# Side-chain replacements in a nanobody against UPF0102 protein Clole_2293

The target was the UPF0102 protein Clole_2293 from Eubacteriales.

Target sequence: MSFTPKREGISNKRLLGTQYELLAIAYLEAKHYTILEHSYRCRFGEIDIIAKDDEYIVFVEVKYRKRVDYGYPREAVDYKKRQHILRTAMYYLRTKIGYEVASRFDVIEILETSITHLEAAF

Starting nanobody, numbered sequentially rather than by an antibody scheme: QLQLVESGGGLVQPGGSLRLSCAASGFTFSESFMAWVRQPHGKGLEYIATIIADGSVKYYSDSVKGRFTISRDNAKNTLYLQMNSLKPEDTAMYYCARLTFEGRGVKYYKGQGTQVTVSS

Folding the sequences together gives this model.
Amino acid sequence: MSFTPKREGISNKRLLGTQYELLAIAYLEAKHYTILEHSYRCRFGEIDIIAKDDEYIVFVEVKYRKRVDYGYPREAVDYKKRQHILRTAMYYLRTKIGYEVASRFDVIEILETSITHLEAAF
Amino acid sequence: QLQLVESGGGLVQPGGSLRLSCAASGFTFSESFMAWVRQPHGKGLEYIATIIADGSVKYYSDSVKGRFTISRDNAKNTLYLQMNSLKPEDTAMYYCARLTFEGRGVKYYKGQGTQVTVSS
Repeated sequence: MSFTPKREGISNKRLLGTQYELLAIAYLEAKHYTILEHSYRCRFGEIDIIAKDDEYIVFVEVKYRKRVDYGYPREAVDYKKRQHILRTAMYYLRTKIGYEVASRFDVIEILETSITHLEAAF
Repeated sequence: QLQLVESGGGLVQPGGSLRLSCAASGFTFSESFMAWVRQPHGKGLEYIATIIADGSVKYYSDSVKGRFTISRDNAKNTLYLQMNSLKPEDTAMYYCARLTFEGRGVKYYKGQGTQVTVSS
């Protein structure tokens, strides 16, 4: 049973999604990543978290697995979503970084009290 | 104005228990992502537990998993940390923290803390 109040969704982000992004951010900061952006958006798509891990720019997709899915194998980010993330990342690298830099794409899966961090997941 | 007031710290023997409380005001507690962080003397801040707004999802650092329990009472605007099986390395100043997005970053708001000392 959720006690989180729902707001008008048109102009505001879902409160629950924001909470999972904050959880992922706290996890990454505990592993000494530097958070560069959250909910980065451009005309090509959206990236949940952009962070730095040593010399890598890390593009992070945050996934929440529903309780009904508990015990199933982890699902990959689907092809269409991967293409949007890749285009958005290239736009970020070109416009905000402007030089060649190592990068990778990570997934953070949250299942109730567990976090699984899949480095270089695609 | 935002206030976070921690209480419940003290001196306890190894193996003992303490329950920390954090009274919150000046913001919508029931919609806020909350955490407990600690700072051992002369060291940096360490995340130890986090909890989402409705309390349904919690995360613990490896150093406290299985010994500490974070909880919240949104009707009382209070965050809790139950600390069991305390060890000398748990000695630290404990802070209640609210995390929010501000612009492109995350902002931490913490109280003044409550001291926990675990010593034989």

All structures and effects described here are predictions from a model, and none has been checked by experiment.

Variant 1. The replacement R104K changed a binder arginine that formed a salt bridge with target E37 and lay near the like charge of target K96. The calculation had no real preference, so the parent sequence, meaning the best design so far, was kept. Lysine made the same contacts, suggesting that either positive side chain could serve here.

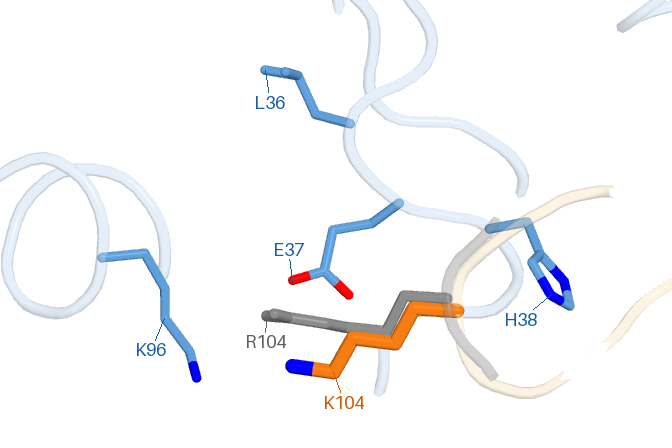
R104K near target E37, H38 and K96, with the old side chain in gray, the new one in orange and target residues in blue. These views use one predicted model apiece and draw its polar contacts as dashes; the text goes by what most predictions agree on, which may be fewer bonds.

Variant 2. T50I enlarged a binder threonine that only grazed the target's helical residues L23 and A26. It was strongly disfavored by the calculation and was dropped. No reliable binding pose emerged, so contacts could not explain the result, although there may have been too little room for isoleucine.

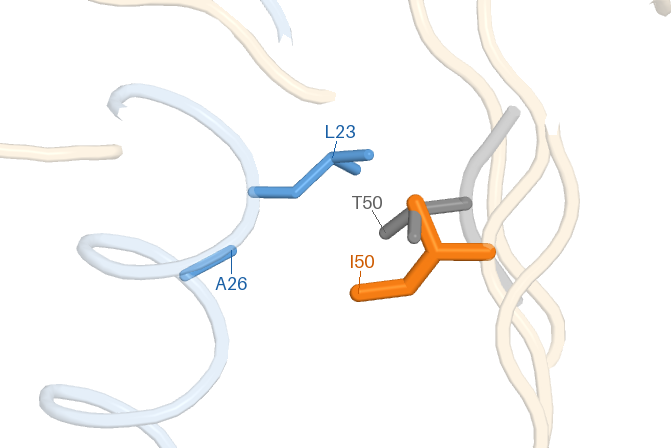
T50I beside target L23 and A26.

Variant 3. V57A trimmed a binder valine that rested against target Y20 and E112. The calculation strongly favored this variant, and it became the parent sequence. Alanine kept both contacts, while binder I52 reached target Y20, and binder K58 gained a backbone-to-backbone hydrogen bond with target E112 and packing against T113. Binder Y108 lost its hydrogen bond to target E29. The smaller side chain probably let this stretch of backbone settle closer to the target loop.

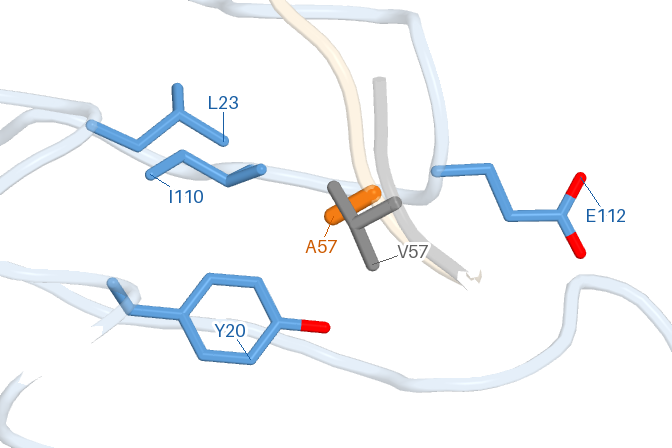
V57A among target Y20, L23, I110 and E112.

Variant 4. K58T and F101E were made together. Binder K58 had lain along target E112 and T113, and the F101 ring had nestled among target T18, E21, L22, I25 and H38. The pair was strongly disfavored and was not kept. T58 held the backbone bond but left T113, and E101 packed only against H38. The salt bridge from binder D62 to target K31 also disappeared, as did the backbone hydrogen bond from binder G103 to H38. A carboxylate probably suited a partly nonpolar site beside E21 poorly, though either replacement could have contributed.

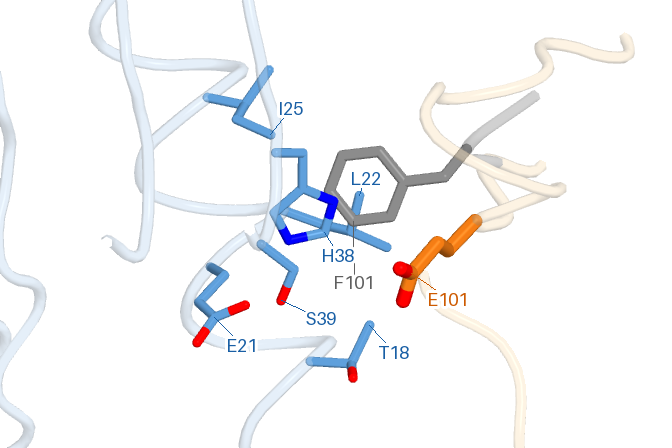
F101E with target T18, E21, L22, I25 and H38.

Variant 5. F101R alone put a long, positive side chain in place of the binder ring that spanned the target helix and H38. The calculation strongly disfavored it, leaving the parent sequence unchanged. The nanobody could not be placed on the target with confidence. Any attraction to target E21 apparently failed to make up for the broad, nonpolar face of phenylalanine.

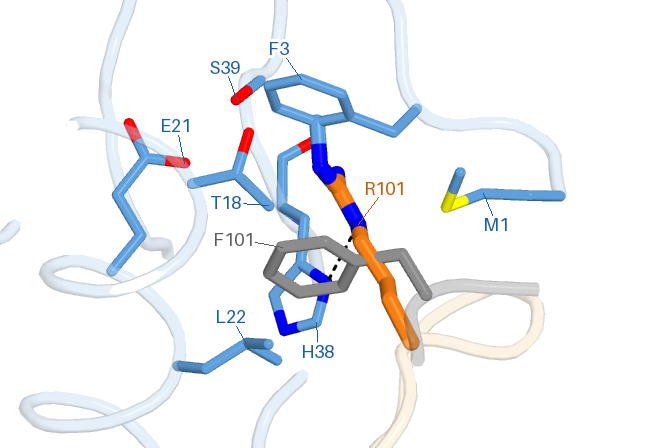
F101R near target T18, E21, L22 and H38.

Variant 6. This variant combined T100A, V106I and Y108R. In the parent sequence, binder T100 and Y108 had no persistent target contact, while V106 touched target L22 and I25. The combination was favored by the calculation, and all three replacements were carried forward. R108 formed a salt bridge with target E29, I106 packed against I25 alone, and A100 brushed L22. Binder I52 and A53 gained packing on target L23 and Q19, respectively, and binder F33 traded target Q19 for A26, which binder Y59 released. The new charge pair was a plausible source of the gain, but no variant isolated it.

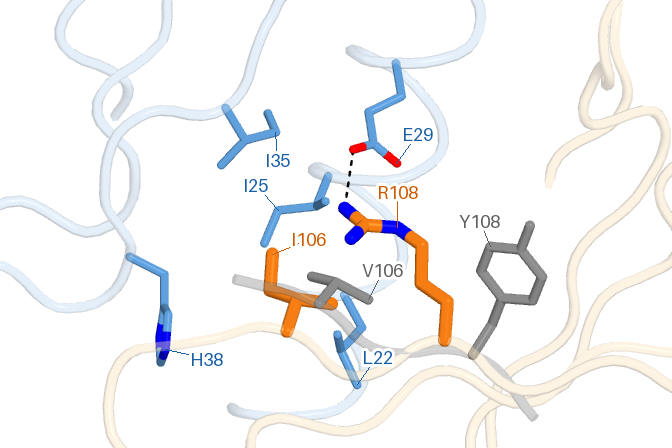
V106I and Y108R with target L22, I25, E29 and I35.

Variant 7. F101N and R104S introduced smaller polar residues at the binder's helix-facing ring and at the arginine that paired with target E37 and made a backbone hydrogen bond to H38. Together they were strongly disfavored, and neither was retained. N101 touched and hydrogen-bonded to H38 but gave up the helix, S104 found no lasting partner, and binder Y47 lost its hold on target E29. The new hydrogen bond seemed a poor exchange for the packing and the salt bridge.

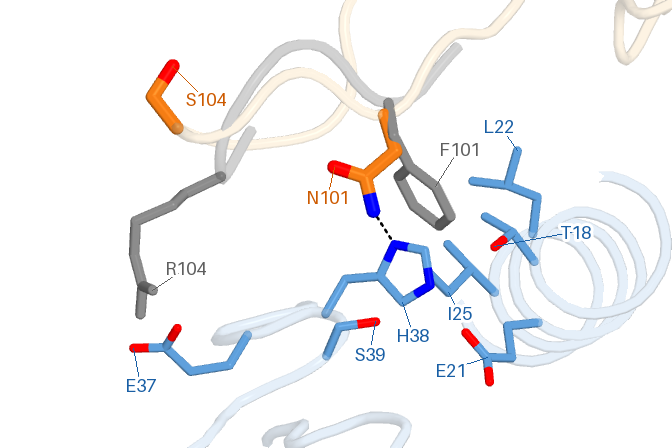
F101N and R104S with target L22, I25, E37 and H38.

Variant 8. F33W, A57H and R104Y came as a set. Binder F33 had touched target L22, L23 and A26, A57 had touched Y20 and E112, and R104 had engaged E37 and H38. The calculation strongly disfavored the set, which was discarded. With no dependable pose, the cause remained uncertain. Histidine may have undone the benefit of a small residue at position 57, but tryptophan could also have crowded the helix, and tyrosine lacked the charge to pair with E37.

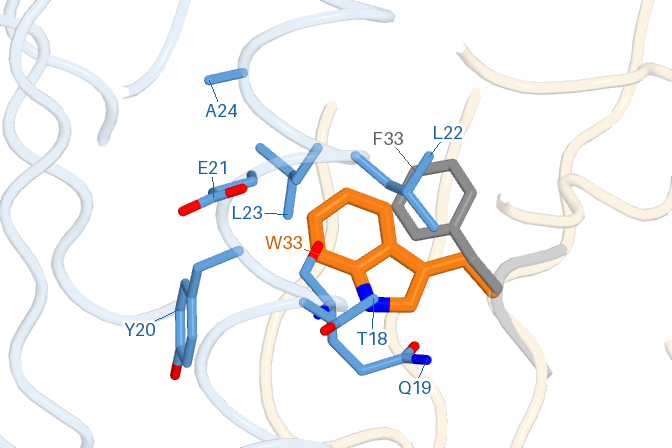
F33W, with the variant laid onto the earlier design's pose, near target Q19, L22 and L23.

Variant 9. K58H replaced the binder lysine whose backbone bonded to target E112 and which packed against T113. This replacement was disfavored, so lysine stayed. H58 still touched T113 but lost the backbone bond. Binder Y47 also lost its hydrogen bond to target E29, and binder Y59 its contact with target L23. A rigid ring may have fitted beside the loop less easily than a flexible chain.

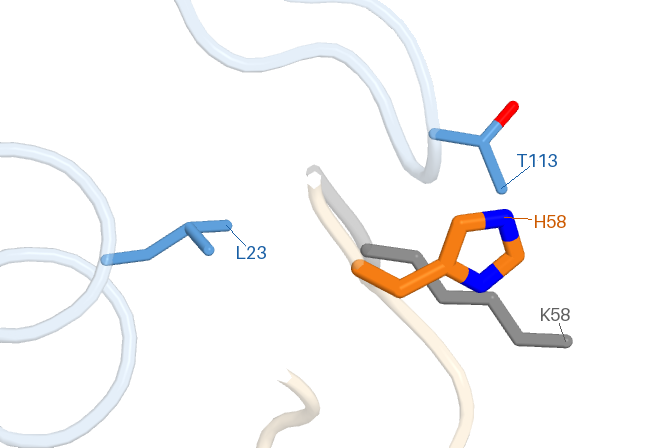
K58H beside target L23 and T113.

Variant 10. G105S added a small side chain to a binder glycine in marginal contact with target H38. The calculation was essentially indifferent, and the parent sequence stood. Serine likewise only skimmed H38, and although binder Y47 gained contact with target A26, position 105 appeared to be peripheral.

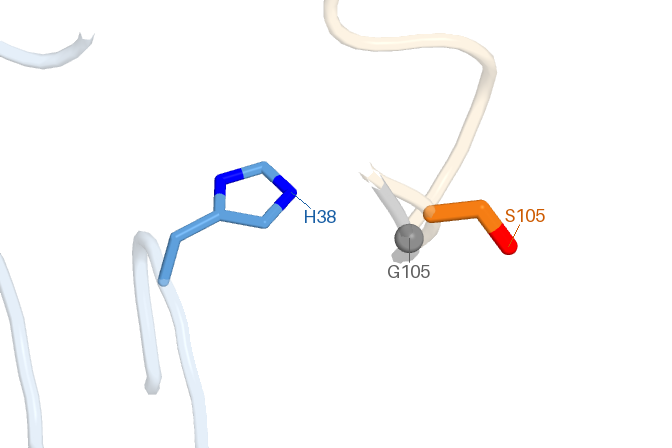
G105S next to target H38.

Variant 11. K58M and G105D changed the binder lysine at the target's E112–T113 loop and the glycine near target H38. The calculation favored the pair, making this variant the parent sequence. M58 preserved both the backbone bond and the T113 contact, while D105 hardly reached H38. Binder Y47 gained packing against target A26 and A30, and binder I106 against target I35. Methionine, unbranched and flexible like lysine, probably suited the loop, but the new contacts arose elsewhere and could not be assigned to either replacement.

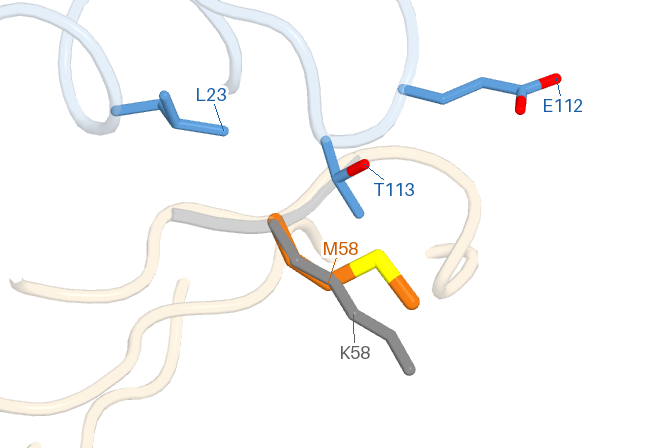
K58M with target L23, E112 and T113.

Variant 12. E31D, F101V and I106L were combined. Binder E31 had touched target L15 and made a backbone hydrogen bond to Q19, F101 had bridged the helix and H38, and I106 had lain against I25 and I35. Strongly disfavored by the calculation, the variant was set aside. D31 kept its contacts, but V101 reached only target T18 and H38, and L106 lost I35. Binder L99 gained target L22, whereas binder Y47 lost target A26, A30 and its hydrogen bond to E29. Valine may have been too small to stand in for the ring, although its effect was not isolated.

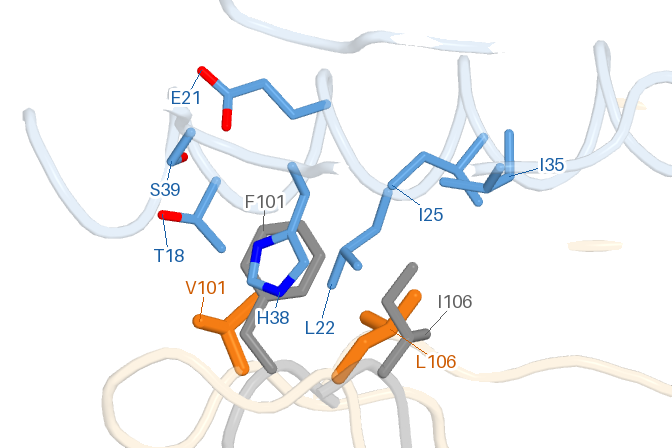
F101V and I106L with target T18, I25, I35 and H38.

Variant 13. M58K, F101L and D105S altered the binder methionine at target E112 and T113, the ring between the target helix and H38, and the aspartate at the edge of H38. The calculation strongly disfavored this combination, and the parent sequence remained. K58 and S105 matched the contacts of the residues they replaced. L101 retained target T18, L22 and H38 but missed E21 and I25, and binder Y47 suffered the same losses as in variant 12. Lysine and serine had been tolerated together in variant 10, so incomplete filling by leucine was probably a large part of the cost.

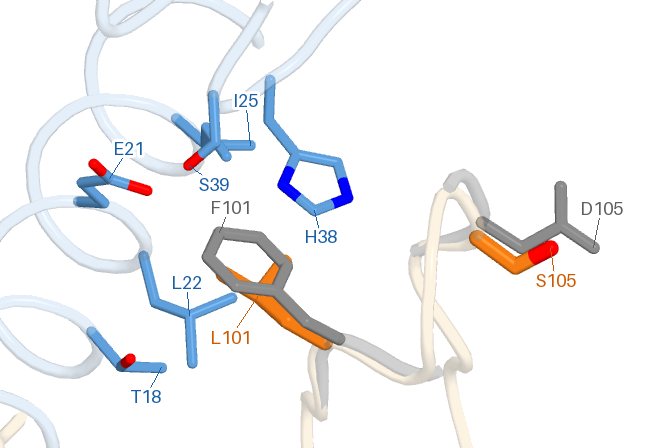
F101L and D105S with target T18, E21, L22, I25 and H38.

Variant 14. This variant carried S56R, F101R and R108N. Binder S56 had lightly touched target Y20 and E112, F101 had occupied its site beside H38, and R108 had paired with E29. The three were strongly disfavored as a group and went no further. No trustworthy pose was obtained. F101R had been very costly alone and may have been enough, leaving the effects of the other two unknown.

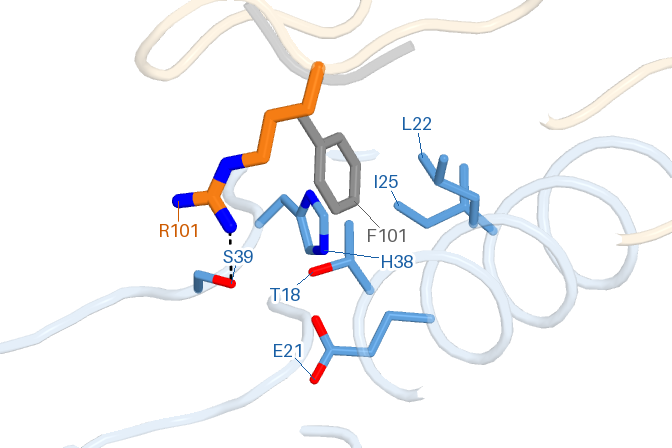
F101R among target T18, E21, L22, I25 and H38.

Variant 15. E31M and F101S replaced the binder glutamate at target L15 and Q19 and the ring that covered target T18, E21, L22, I25 and H38. The calculation strongly disfavored the pair, and it was not adopted. M31 kept the backbone bond to Q19 but lost L15, while S101 touched L22 and hydrogen-bonded to H38. Binder F33 shifted from target A26 to Q19, and binder Y47 lost A26 and its bond to E29. As with asparagine, a polar link to H38 seemed unable to replace the ring's packing, though E31M may have shared the blame.

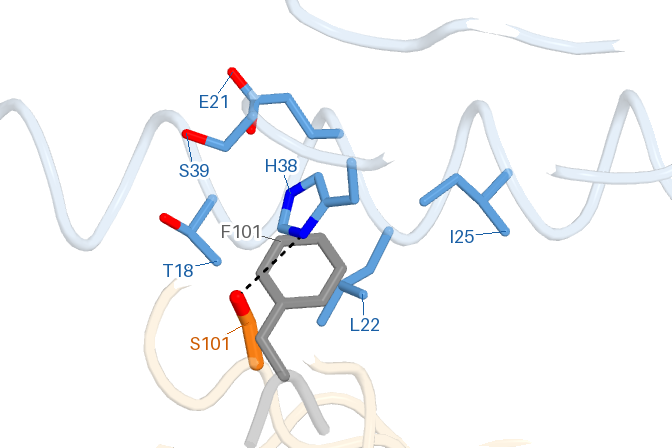
F101S with target T18, E21, L22, I25 and H38.

The best design overall was variant 11, which carried V57A, K58M, T100A, G105D, V106I and Y108R. It was strongly favored over the starting nanobody, and its interface was predicted with confidence.

Final sequence: QLQLVESGGGLVQPGGSLRLSCAASGFTFSESFMAWVRQPHGKGLEYIATIIADGSAMYYSDSVKGRFTISRDNAKNTLYLQMNSLKPEDTAMYYCARLAFEGRDIKRYKGQGTQVTVSS

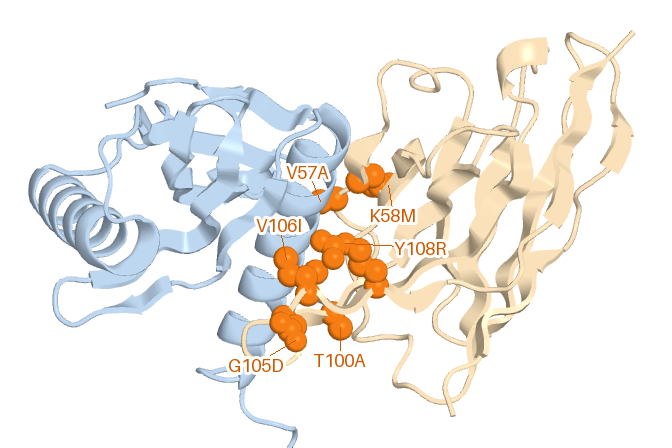
The final complex, with the target in pale blue, the binder in pale orange and side chains that differ from the start as orange spheres.

Against this target, the predictions favored broad packing along the helix from L15 to A30, supplied chiefly by binder F33, Y47, I52, Y59, F101 and I106. Phenylalanine was preferred at position 101, where every variant with a charged, polar or aliphatic substitute fared far worse, although only arginine was tried alone. Beside the target's E112–T113 loop, the predictions favored a small residue at binder position 57 and a flexible, unbranched one at 58, with the backbone hydrogen bond intact. Around this core, the favored design paired binder R104 (where lysine also served), R108 and D62 with target E37, E29 and K31, respectively. The changes to avoid, by these predictions, were loss of the F101 ring, added bulk at positions 50 or 57, and histidine at 58.